Designing a nanobody against a Bacteroidota UDP-glucose 4-epimerase

Target, a UDP-glucose 4-epimerase from Bacteroidota or possibly one domain of it: MKRVDATDKAKNLIQQLKEKHGDLMFYQAGGCCEGTQPQCFRKGEFYLRYKDVCIGTIEDIEFWVDKDLFEYWKHAHFELDVIDAIGAGGFSLEVPLGKTFKVNYRIFTQDEINLLDEVKLNT

Starting nanobody: QVQLVESGGGLVRTGGSLRLSCAASGSDSSIYIAKWYRQAPGLQREWIATIYSDGSTEYASSVEGRFTGSRENEETVYLYLNNLEPEDTAVYYCEVQLRNRLASYWGQGTQVTVSS

Co-folded model of the target and the binder:
Amino acid sequence: MKRVDATDKAKNLIQQLKEKHGDLMFYQAGGCCEGTQPQCFRKGEFYLRYKDVCIGTIEDIEFWVDKDLFEYWKHAHFELDVIDAIGAGGFSLEVPLGKTFKVNYRIFTQDEINLLDEVKLNT
Amino acid sequence: QVQLVESGGGLVRTGGSLRLSCAASGSDSSIYIAKWYRQAPGLQREWIATIYSDGSTEYASSVEGRFTGSRENEETVYLYLNNLEPEDTAVYYCEVQLRNRLASYWGQGTQVTVSS
Repeated sequence: MKRVDATDKAKNLIQQLKEKHGDLMFYQAGGCCEGTQPQCFRKGEFYLRYKDVCIGTIEDIEFWVDKDLFEYWKHAHFELDVIDAIGAGGFSLEVPLGKTFKVNYRIFTQDEINLLDEVKLNT
Repeated sequence: QVQLVESGGGLVRTGGSLRLSCAASGSDSSIYIAKWYRQAPGLQREWIATIYSDGSTEYASSVEGRFTGSRENEETVYLYLNNLEPEDTAVYYCEVQLRNRLASYWGQGTQVTVSS
């Protein structure tokens, strides 16, 4: 059972970004109120922290979260989606395209929990 | 503690040039992306340039061809202002994201004044 996946809109945006920038990575950190939105980087350009968690891949792009966000959301499915974001600031690679990545959460069923993929830790 | 400092502003004649500097200092202060903005009195802050991690750049149309951004090293970026006009008079700010933090950092701004 995959822990992260994407809508067709998000997959299409990922392909556009790959054409412009090469390999990518996602990183999402926790905040005071259930975390922030994920940010898209060129692969390797954000420095992962000790025990950051890779929860899976989307189109071969690794999706990383900090350990605190993972502990809070470890039983949720992450659906990466895209919204239009006219005039939004920020440093995520999609922002110049007038877009923002966002995550929709769904709690796994009991049967899905039994089949979850293992995570990878940054050590 | 990360500290971000702009410098290099000043008074210059029309047609003159300046080099602005944006420097991050402190532990683990490698700049991922830097953006330059300016704000003239009574106007909204305007994005003018982005300097990416690989040294590539993008510019607002209002400054393209006259301003050049560059990356000096992992902690410092420049903005070269050429062929300055009185309309370029503003406080210039940089905003950076570091490679190990999602939060952004702003400097205090540096004043550029272009006299006729």

Residues are numbered sequentially along each chain, without an antibody numbering scheme. All structures and outcomes here are computed, and any judgment of binding reflects a predicted interface untested by experiment.

The site combines aromatic rings with charged and backbone groups. Target Phe91 is surrounded by binder Ile33 and Lys35 from CDR1 and Glu95, Gln97 and Ser104 from CDR3, with Lys35 also hydrogen-bonding to the backbone of target Gly90. In CDR2, binder Ser53 and Asp54 make polar contacts around target Arg42 and Glu45. Target Phe41, Phe46 and Tyr47 offer further surface to CDR1 and CDR3. Each variant is built on the baseline, the best design so far, and compared with it.

1. Y52F/Q97M is superior by the score. In CDR2, Tyr52 only grazes target Arg42 and Pro96, whereas Phe52, lacking the hydroxyl, rests against His21, Arg42 and Leu93. In CDR3, Met97 gives up the glutamine's hydrogen bond to target Gln39, keeps Phe91 and adds Phe41, a natural setting for a flexible nonpolar chain. The pose shifts: binder Arg99 loses its backbone bonds to the target, while Tyr32 gains one to target Glu45 and framework Trp47 meets target Pro96. Better nonpolar packing may explain the gain, though neither substitution is isolated. Both enter the baseline.

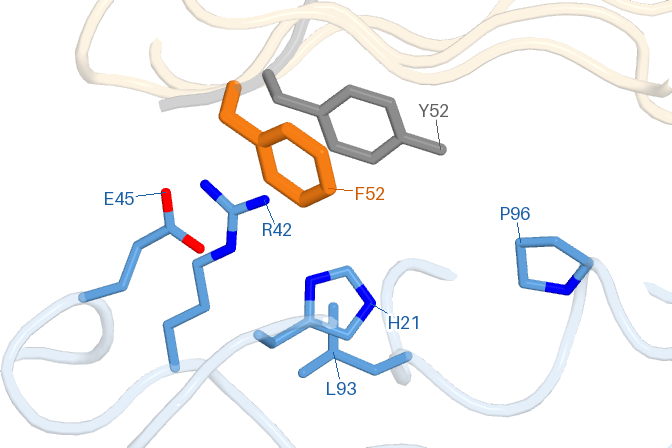
Y52F with the old side chain in gray, the new one in orange, and target His21, Arg42, Glu45, Leu93 and Pro96 in blue. Throughout, dashed lines are the polar contacts of just the one model drawn; some don't hold up in repeat predictions, and the text doesn't count them.

2. N100W/S104D brings a large predicted loss. Both sit in CDR3, where Asn100 scarcely reaches target Arg49 and Ser104 lies against target Phe91. The variant cannot be placed reliably, so its contacts are unknown. A carboxylate beside an aromatic face is a plausible liability, as is tryptophan's bulk.

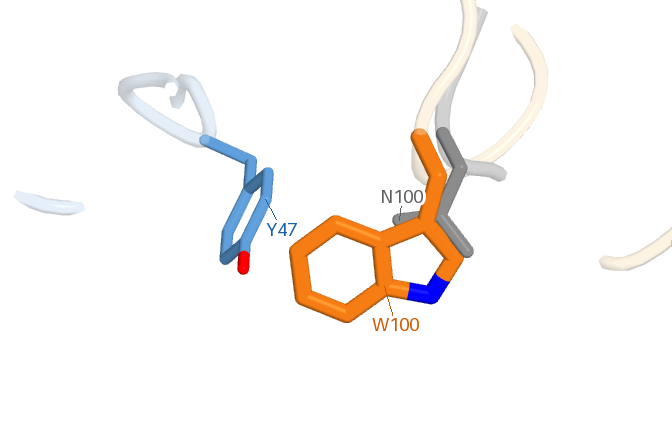
N100W beside target Tyr47.

3. F52T/E95A comes out far behind in the prediction. Threonine removes the CDR2 ring that covers target His21, Arg42 and Leu93. Alanine removes the CDR3 glutamate that lies along target Gly89, Gly90 and Phe91 and hydrogen-bonds to the Gly90 backbone. No dependable pose remains, perhaps because separate parts of the interface are trimmed at once.

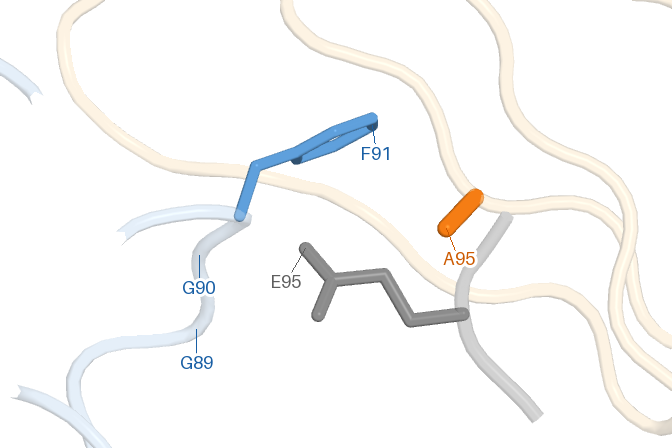
E95A with target Gly89, Gly90 and Phe91.

4. F52I/S53K is predicted to be severely damaging, and the model settles on no clear complex. Isoleucine is nonpolar but lacks the flat face of Phe52. Next to it in CDR2, Ser53 hydrogen-bonds to target Glu45 through both backbone and side chain. Lysine complements that residue's charge but may be too long for such a close fit.

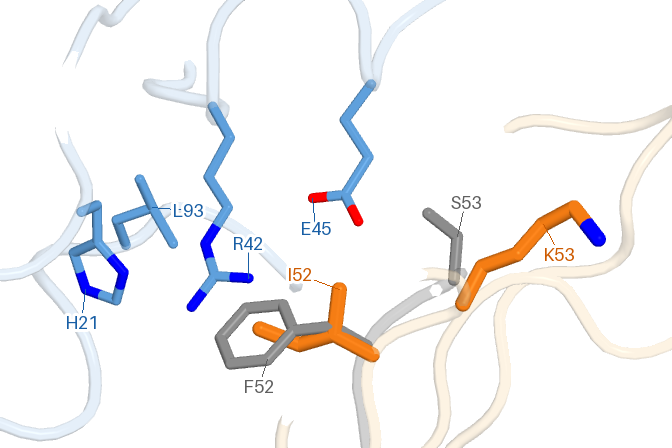
F52I/S53K laid onto the baseline pose, with target His21, Arg42, Glu45 and Leu93.

5. V96P/L102Y is markedly inferior by the score. In CDR3, Val96 has only a glancing contact with target Phe91, and Leu102 leans on target Phe46. Proline could distort the strand leading into the loop, and tyrosine could crowd the interface. With no trustworthy pose, these explanations cannot be separated.

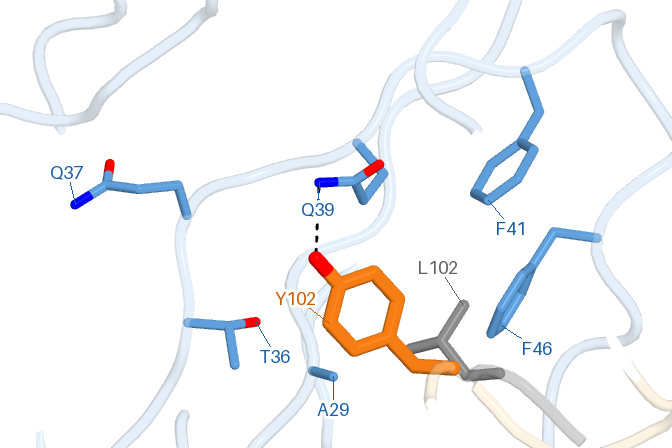
L102Y among target Ala29, Thr36, Gln37, Gln39, Phe41 and Phe46.

6. E95L/L102Y gives a large predicted loss, with the binder's placement uncertain. A leucine side chain cannot supply the hydrogen bond from Glu95 to target Gly90. Tyr102 has now appeared in two failing variants, which casts suspicion on a larger residue near target Phe46, although each partner substitution carries its own risk.

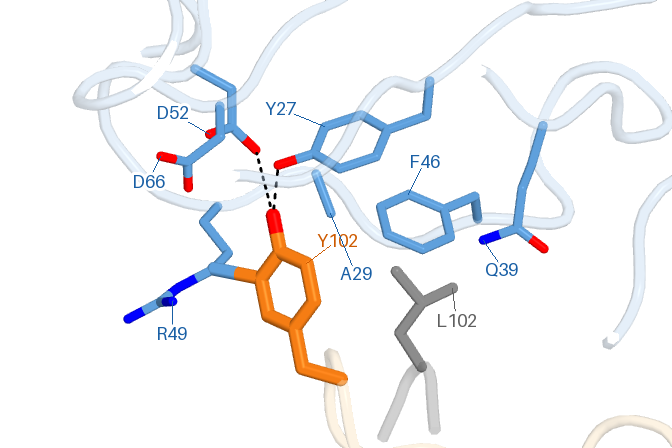
L102Y with target Tyr27, Ala29, Gln39, Phe46, Arg49, Asp52 and Asp66.

7. I33M/S56N falls far behind in the prediction. Ile33 in CDR1 touches target Glu45 and Phe91, while Ser56 in CDR2 hydrogen-bonds to target Arg42. Both replacements keep the general chemistry but change shape and reach, and no convincing pose emerges. The old contacts do not reveal which change matters.

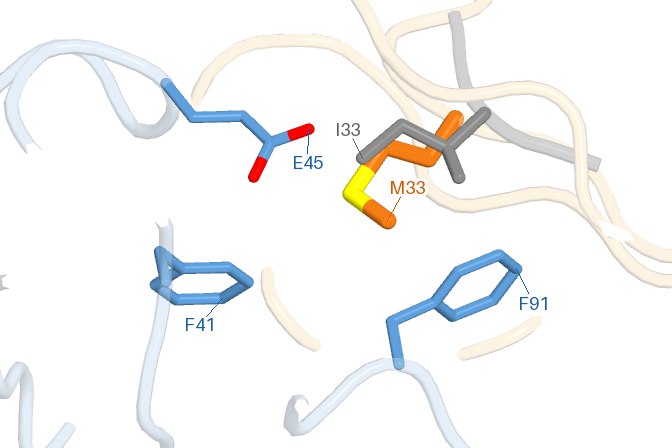
I33M near target Phe41, Glu45 and Phe91.

8. E95V/V96N is predicted to be strongly damaging. At the start of CDR3, Val95 still meets target Phe91 but loses the glutamate's contacts with Gly89 and Gly90, including the hydrogen bond. Asn96 is as peripheral as the valine it replaces. Binder Ser53 loosens its hold on target Glu45, although Arg99 regains contact with target Tyr47. Every variant that removes Glu95 fares badly, suggesting that the exposed backbone of the glycine loop needs a polar partner.

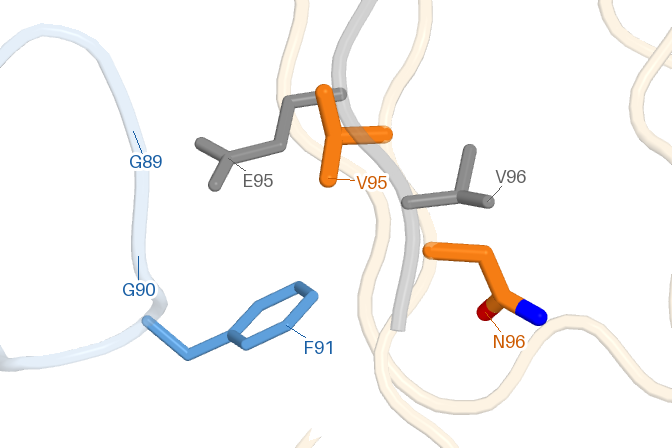
E95V/V96N with target Gly89, Gly90 and Phe91.

9. E58D/M97R is much inferior by the score. In CDR2, Asp58 keeps the salt bridge to target Lys20 but loses the glutamate's packing against it. Arg97 trades target Phe41 for Phe46 while staying on Phe91, and binder Glu95 slips off target Gly89. Placing a charge in this aromatic patch probably costs more in lost hydration than it recovers.

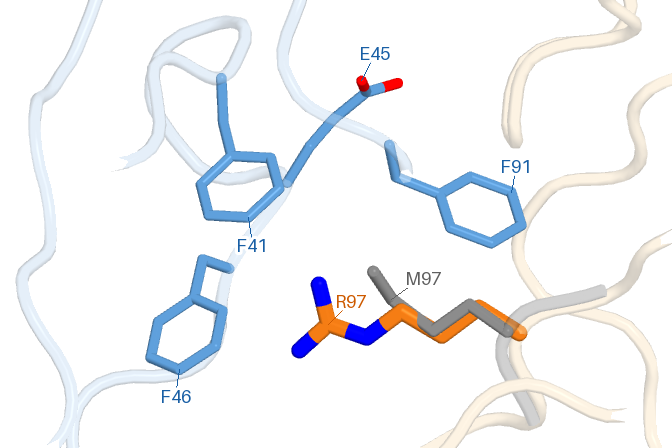
M97R with target Phe41, Glu45, Phe46 and Phe91.

10. S30D/E58D is predicted to be advantageous. Position 30 in CDR1 has no lasting target contact as serine or aspartate, and Asp58 again pairs with target Lys20. The contacts do not explain the gain. Since E58D is compatible with an improvement here, M97R becomes the likelier cause of the previous loss. S30D and E58D join the baseline.

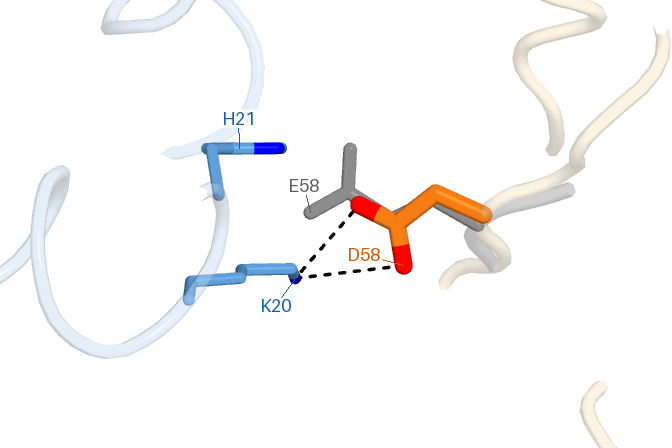
E58D beside target Lys20 and His21.

11. Y32N/N100Y comes out about level in the prediction. In CDR1, Asn32 preserves the hydrogen bond to the backbone of target Glu45 but gives up the tyrosine's packing on Glu45 and Tyr47. Tyr100 reaches target Tyr47 from CDR3, so one ring may compensate for the other. Binder Ile33 picks up target Phe41, and framework Arg45 loses a hydrogen bond to target Gly87. The baseline stays as it is.

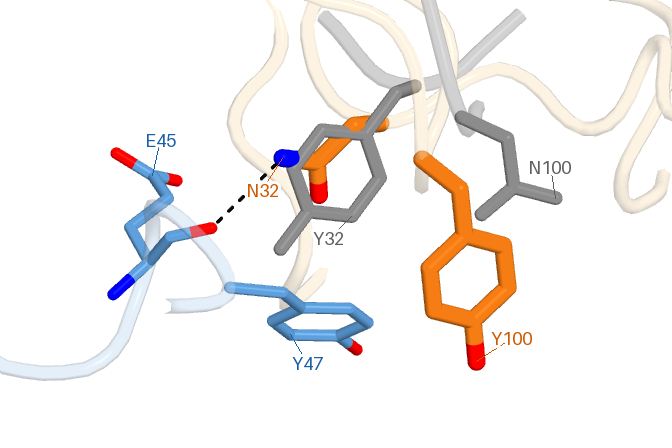
Y32N/N100Y with target Glu45 and Tyr47.

12. I33L/M97I is a predicted loss. Leu33 retains target Glu45 and Phe91 and adds Phe41, while Ile97 keeps Phe91 but no longer reaches Phe41. The same target rings are covered, yet the design is inferior. The long, unbranched methionine may bridge them better than these branched side chains can.

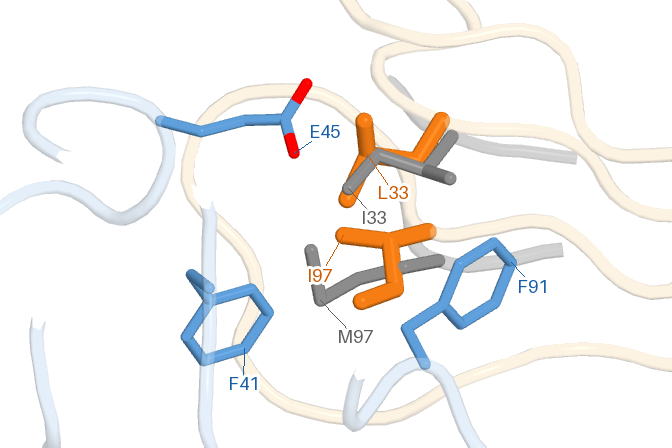
I33L/M97I with target Phe41, Glu45 and Phe91.

13. Y32Q/D54P is predicted to be highly damaging and yields no reliable complex. Glutamine removes the CDR1 ring from target Glu45 and Tyr47, though the variant with Asn32 tolerates that loss. Asp54 only brushes target Arg42 in this baseline, but proline could reshape the CDR2 turn and displace its neighbors Phe52 and Ser53. The extra length of glutamine may also contribute.

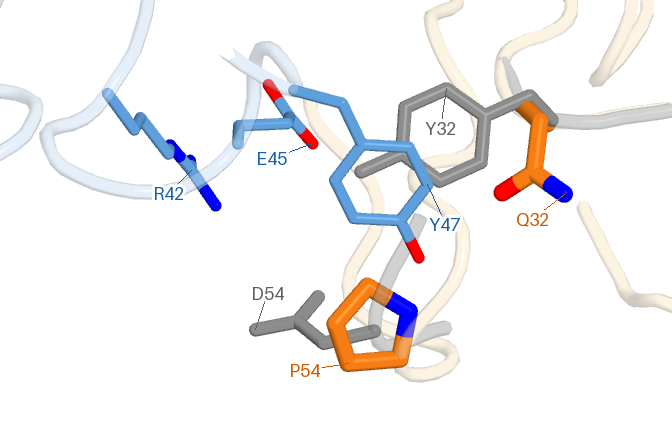
Y32Q/D54P laid onto the baseline pose, with target Arg42, Glu45 and Tyr47.

14. F52P/L102T ends far behind by the score, without a well-defined pose. Proline removes the ring facing target His21, Arg42 and Leu93 and constrains the CDR2 backbone. Threonine shortens the side chain that meets target Phe46. Because the first change is so drastic, little can be inferred about the second.

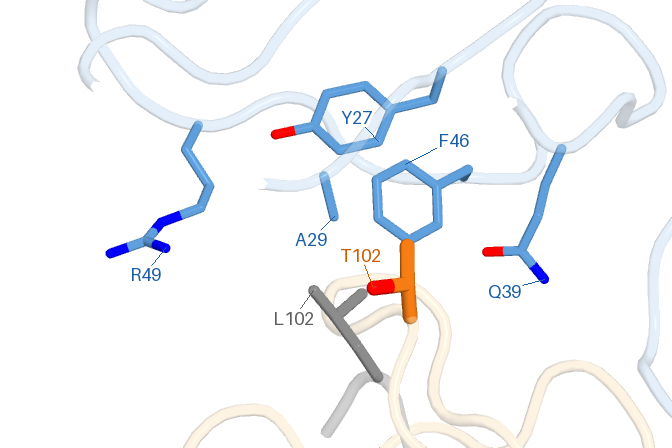
L102T with target Tyr27, Ala29, Gln39, Phe46 and Arg49.

15. Y32N/L102N is a predicted gain. Asn32 again keeps the bond to the backbone of target Glu45. In CDR3, Asn102 holds on to target Phe46, adds packing on Tyr47 and hydrogen-bonds to the Tyr47 backbone. Binder Asp54 forms a salt bridge with target Arg42 and framework Tyr37 meets target Gly89, while binder Arg45 and Glu95 lose their bond to Gly87 and packing on Gly90, respectively. Asparagine, close to leucine in size, seems to fill similar space while satisfying a backbone group. L102N is thus a plausible contributor, though it is never tested alone. Both substitutions are carried forward.

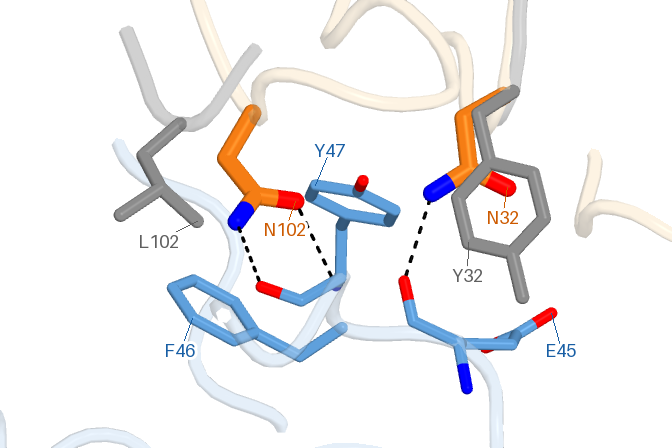
Y32N/L102N with the old binder laid onto the new pose, beside target Glu45, Phe46 and Tyr47.

16. F52Y/S53H is far inferior by the score. Tyr52 keeps target Arg42 and Leu93 but loses His21. His53 still touches target Glu45 but makes none of the serine's hydrogen bonds, and a new contact between binder Ser104 and target Phe91 does not compensate. The starting design holds a pose with Tyr52, so the lost bonds at position 53 may be the greater cost.

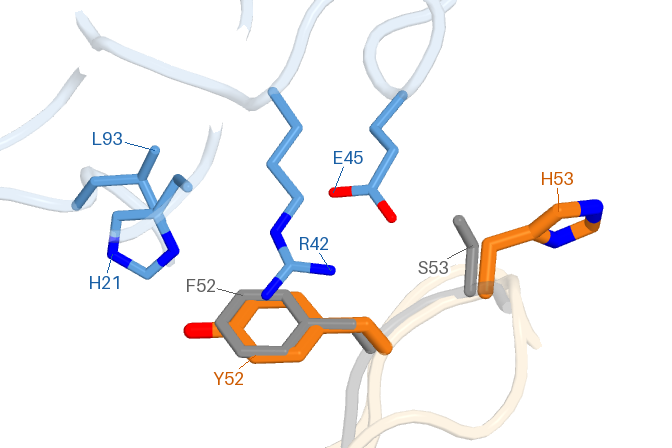
F52Y/S53H with target His21, Arg42, Glu45 and Leu93.

The best design is variant 15, which carries S30D/Y32N/Y52F/E58D/Q97M/L102N. It comes out far ahead of the start in the prediction, and its interface is modelled with confidence.

Final nanobody: QVQLVESGGGLVRTGGSLRLSCAASGSDSDINIAKWYRQAPGLQREWIATIFSDGSTDYASSVEGRFTGSRENEETVYLYLNNLEPEDTAVYYCEVMLRNRNASYWGQGTQVTVSS

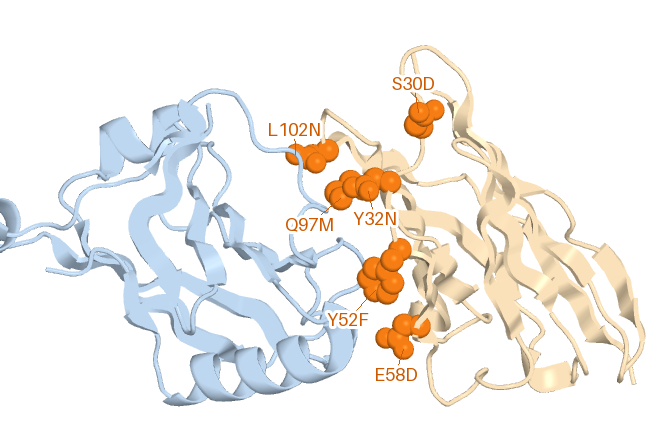
The whole final complex, with the target in pale blue, the binder in pale orange and side chains that differ from the start as orange spheres.

For this target, the predictions favor nonpolar cover over Phe41 and Phe91, with methionine at binder position 97 spanning both and isoleucine at 33 against Phe91. They also favor phenylalanine at 52 against target His21, Arg42 and Leu93. Around this packing, they prefer polar partners for the target backbone: Lys35 and Glu95 for Gly90, Asn32 for Glu45 and Asn102 for Tyr47. A small hydrogen-bonding Ser53 suits target Glu45, while binder Asp54 and Ser56 meet target Arg42 and Asp58 meets Lys20.

The predictions disfavor nonaromatic residues at binder position 52, large ones at 53, nonpolar ones at 95, charge at 97 or 104, tyrosine at 102, and proline at 52, 54 or 96. Because substitutions are always tested in pairs, the warnings at 52, 53 and 95, which recur with different partners and side chains, are the best supported.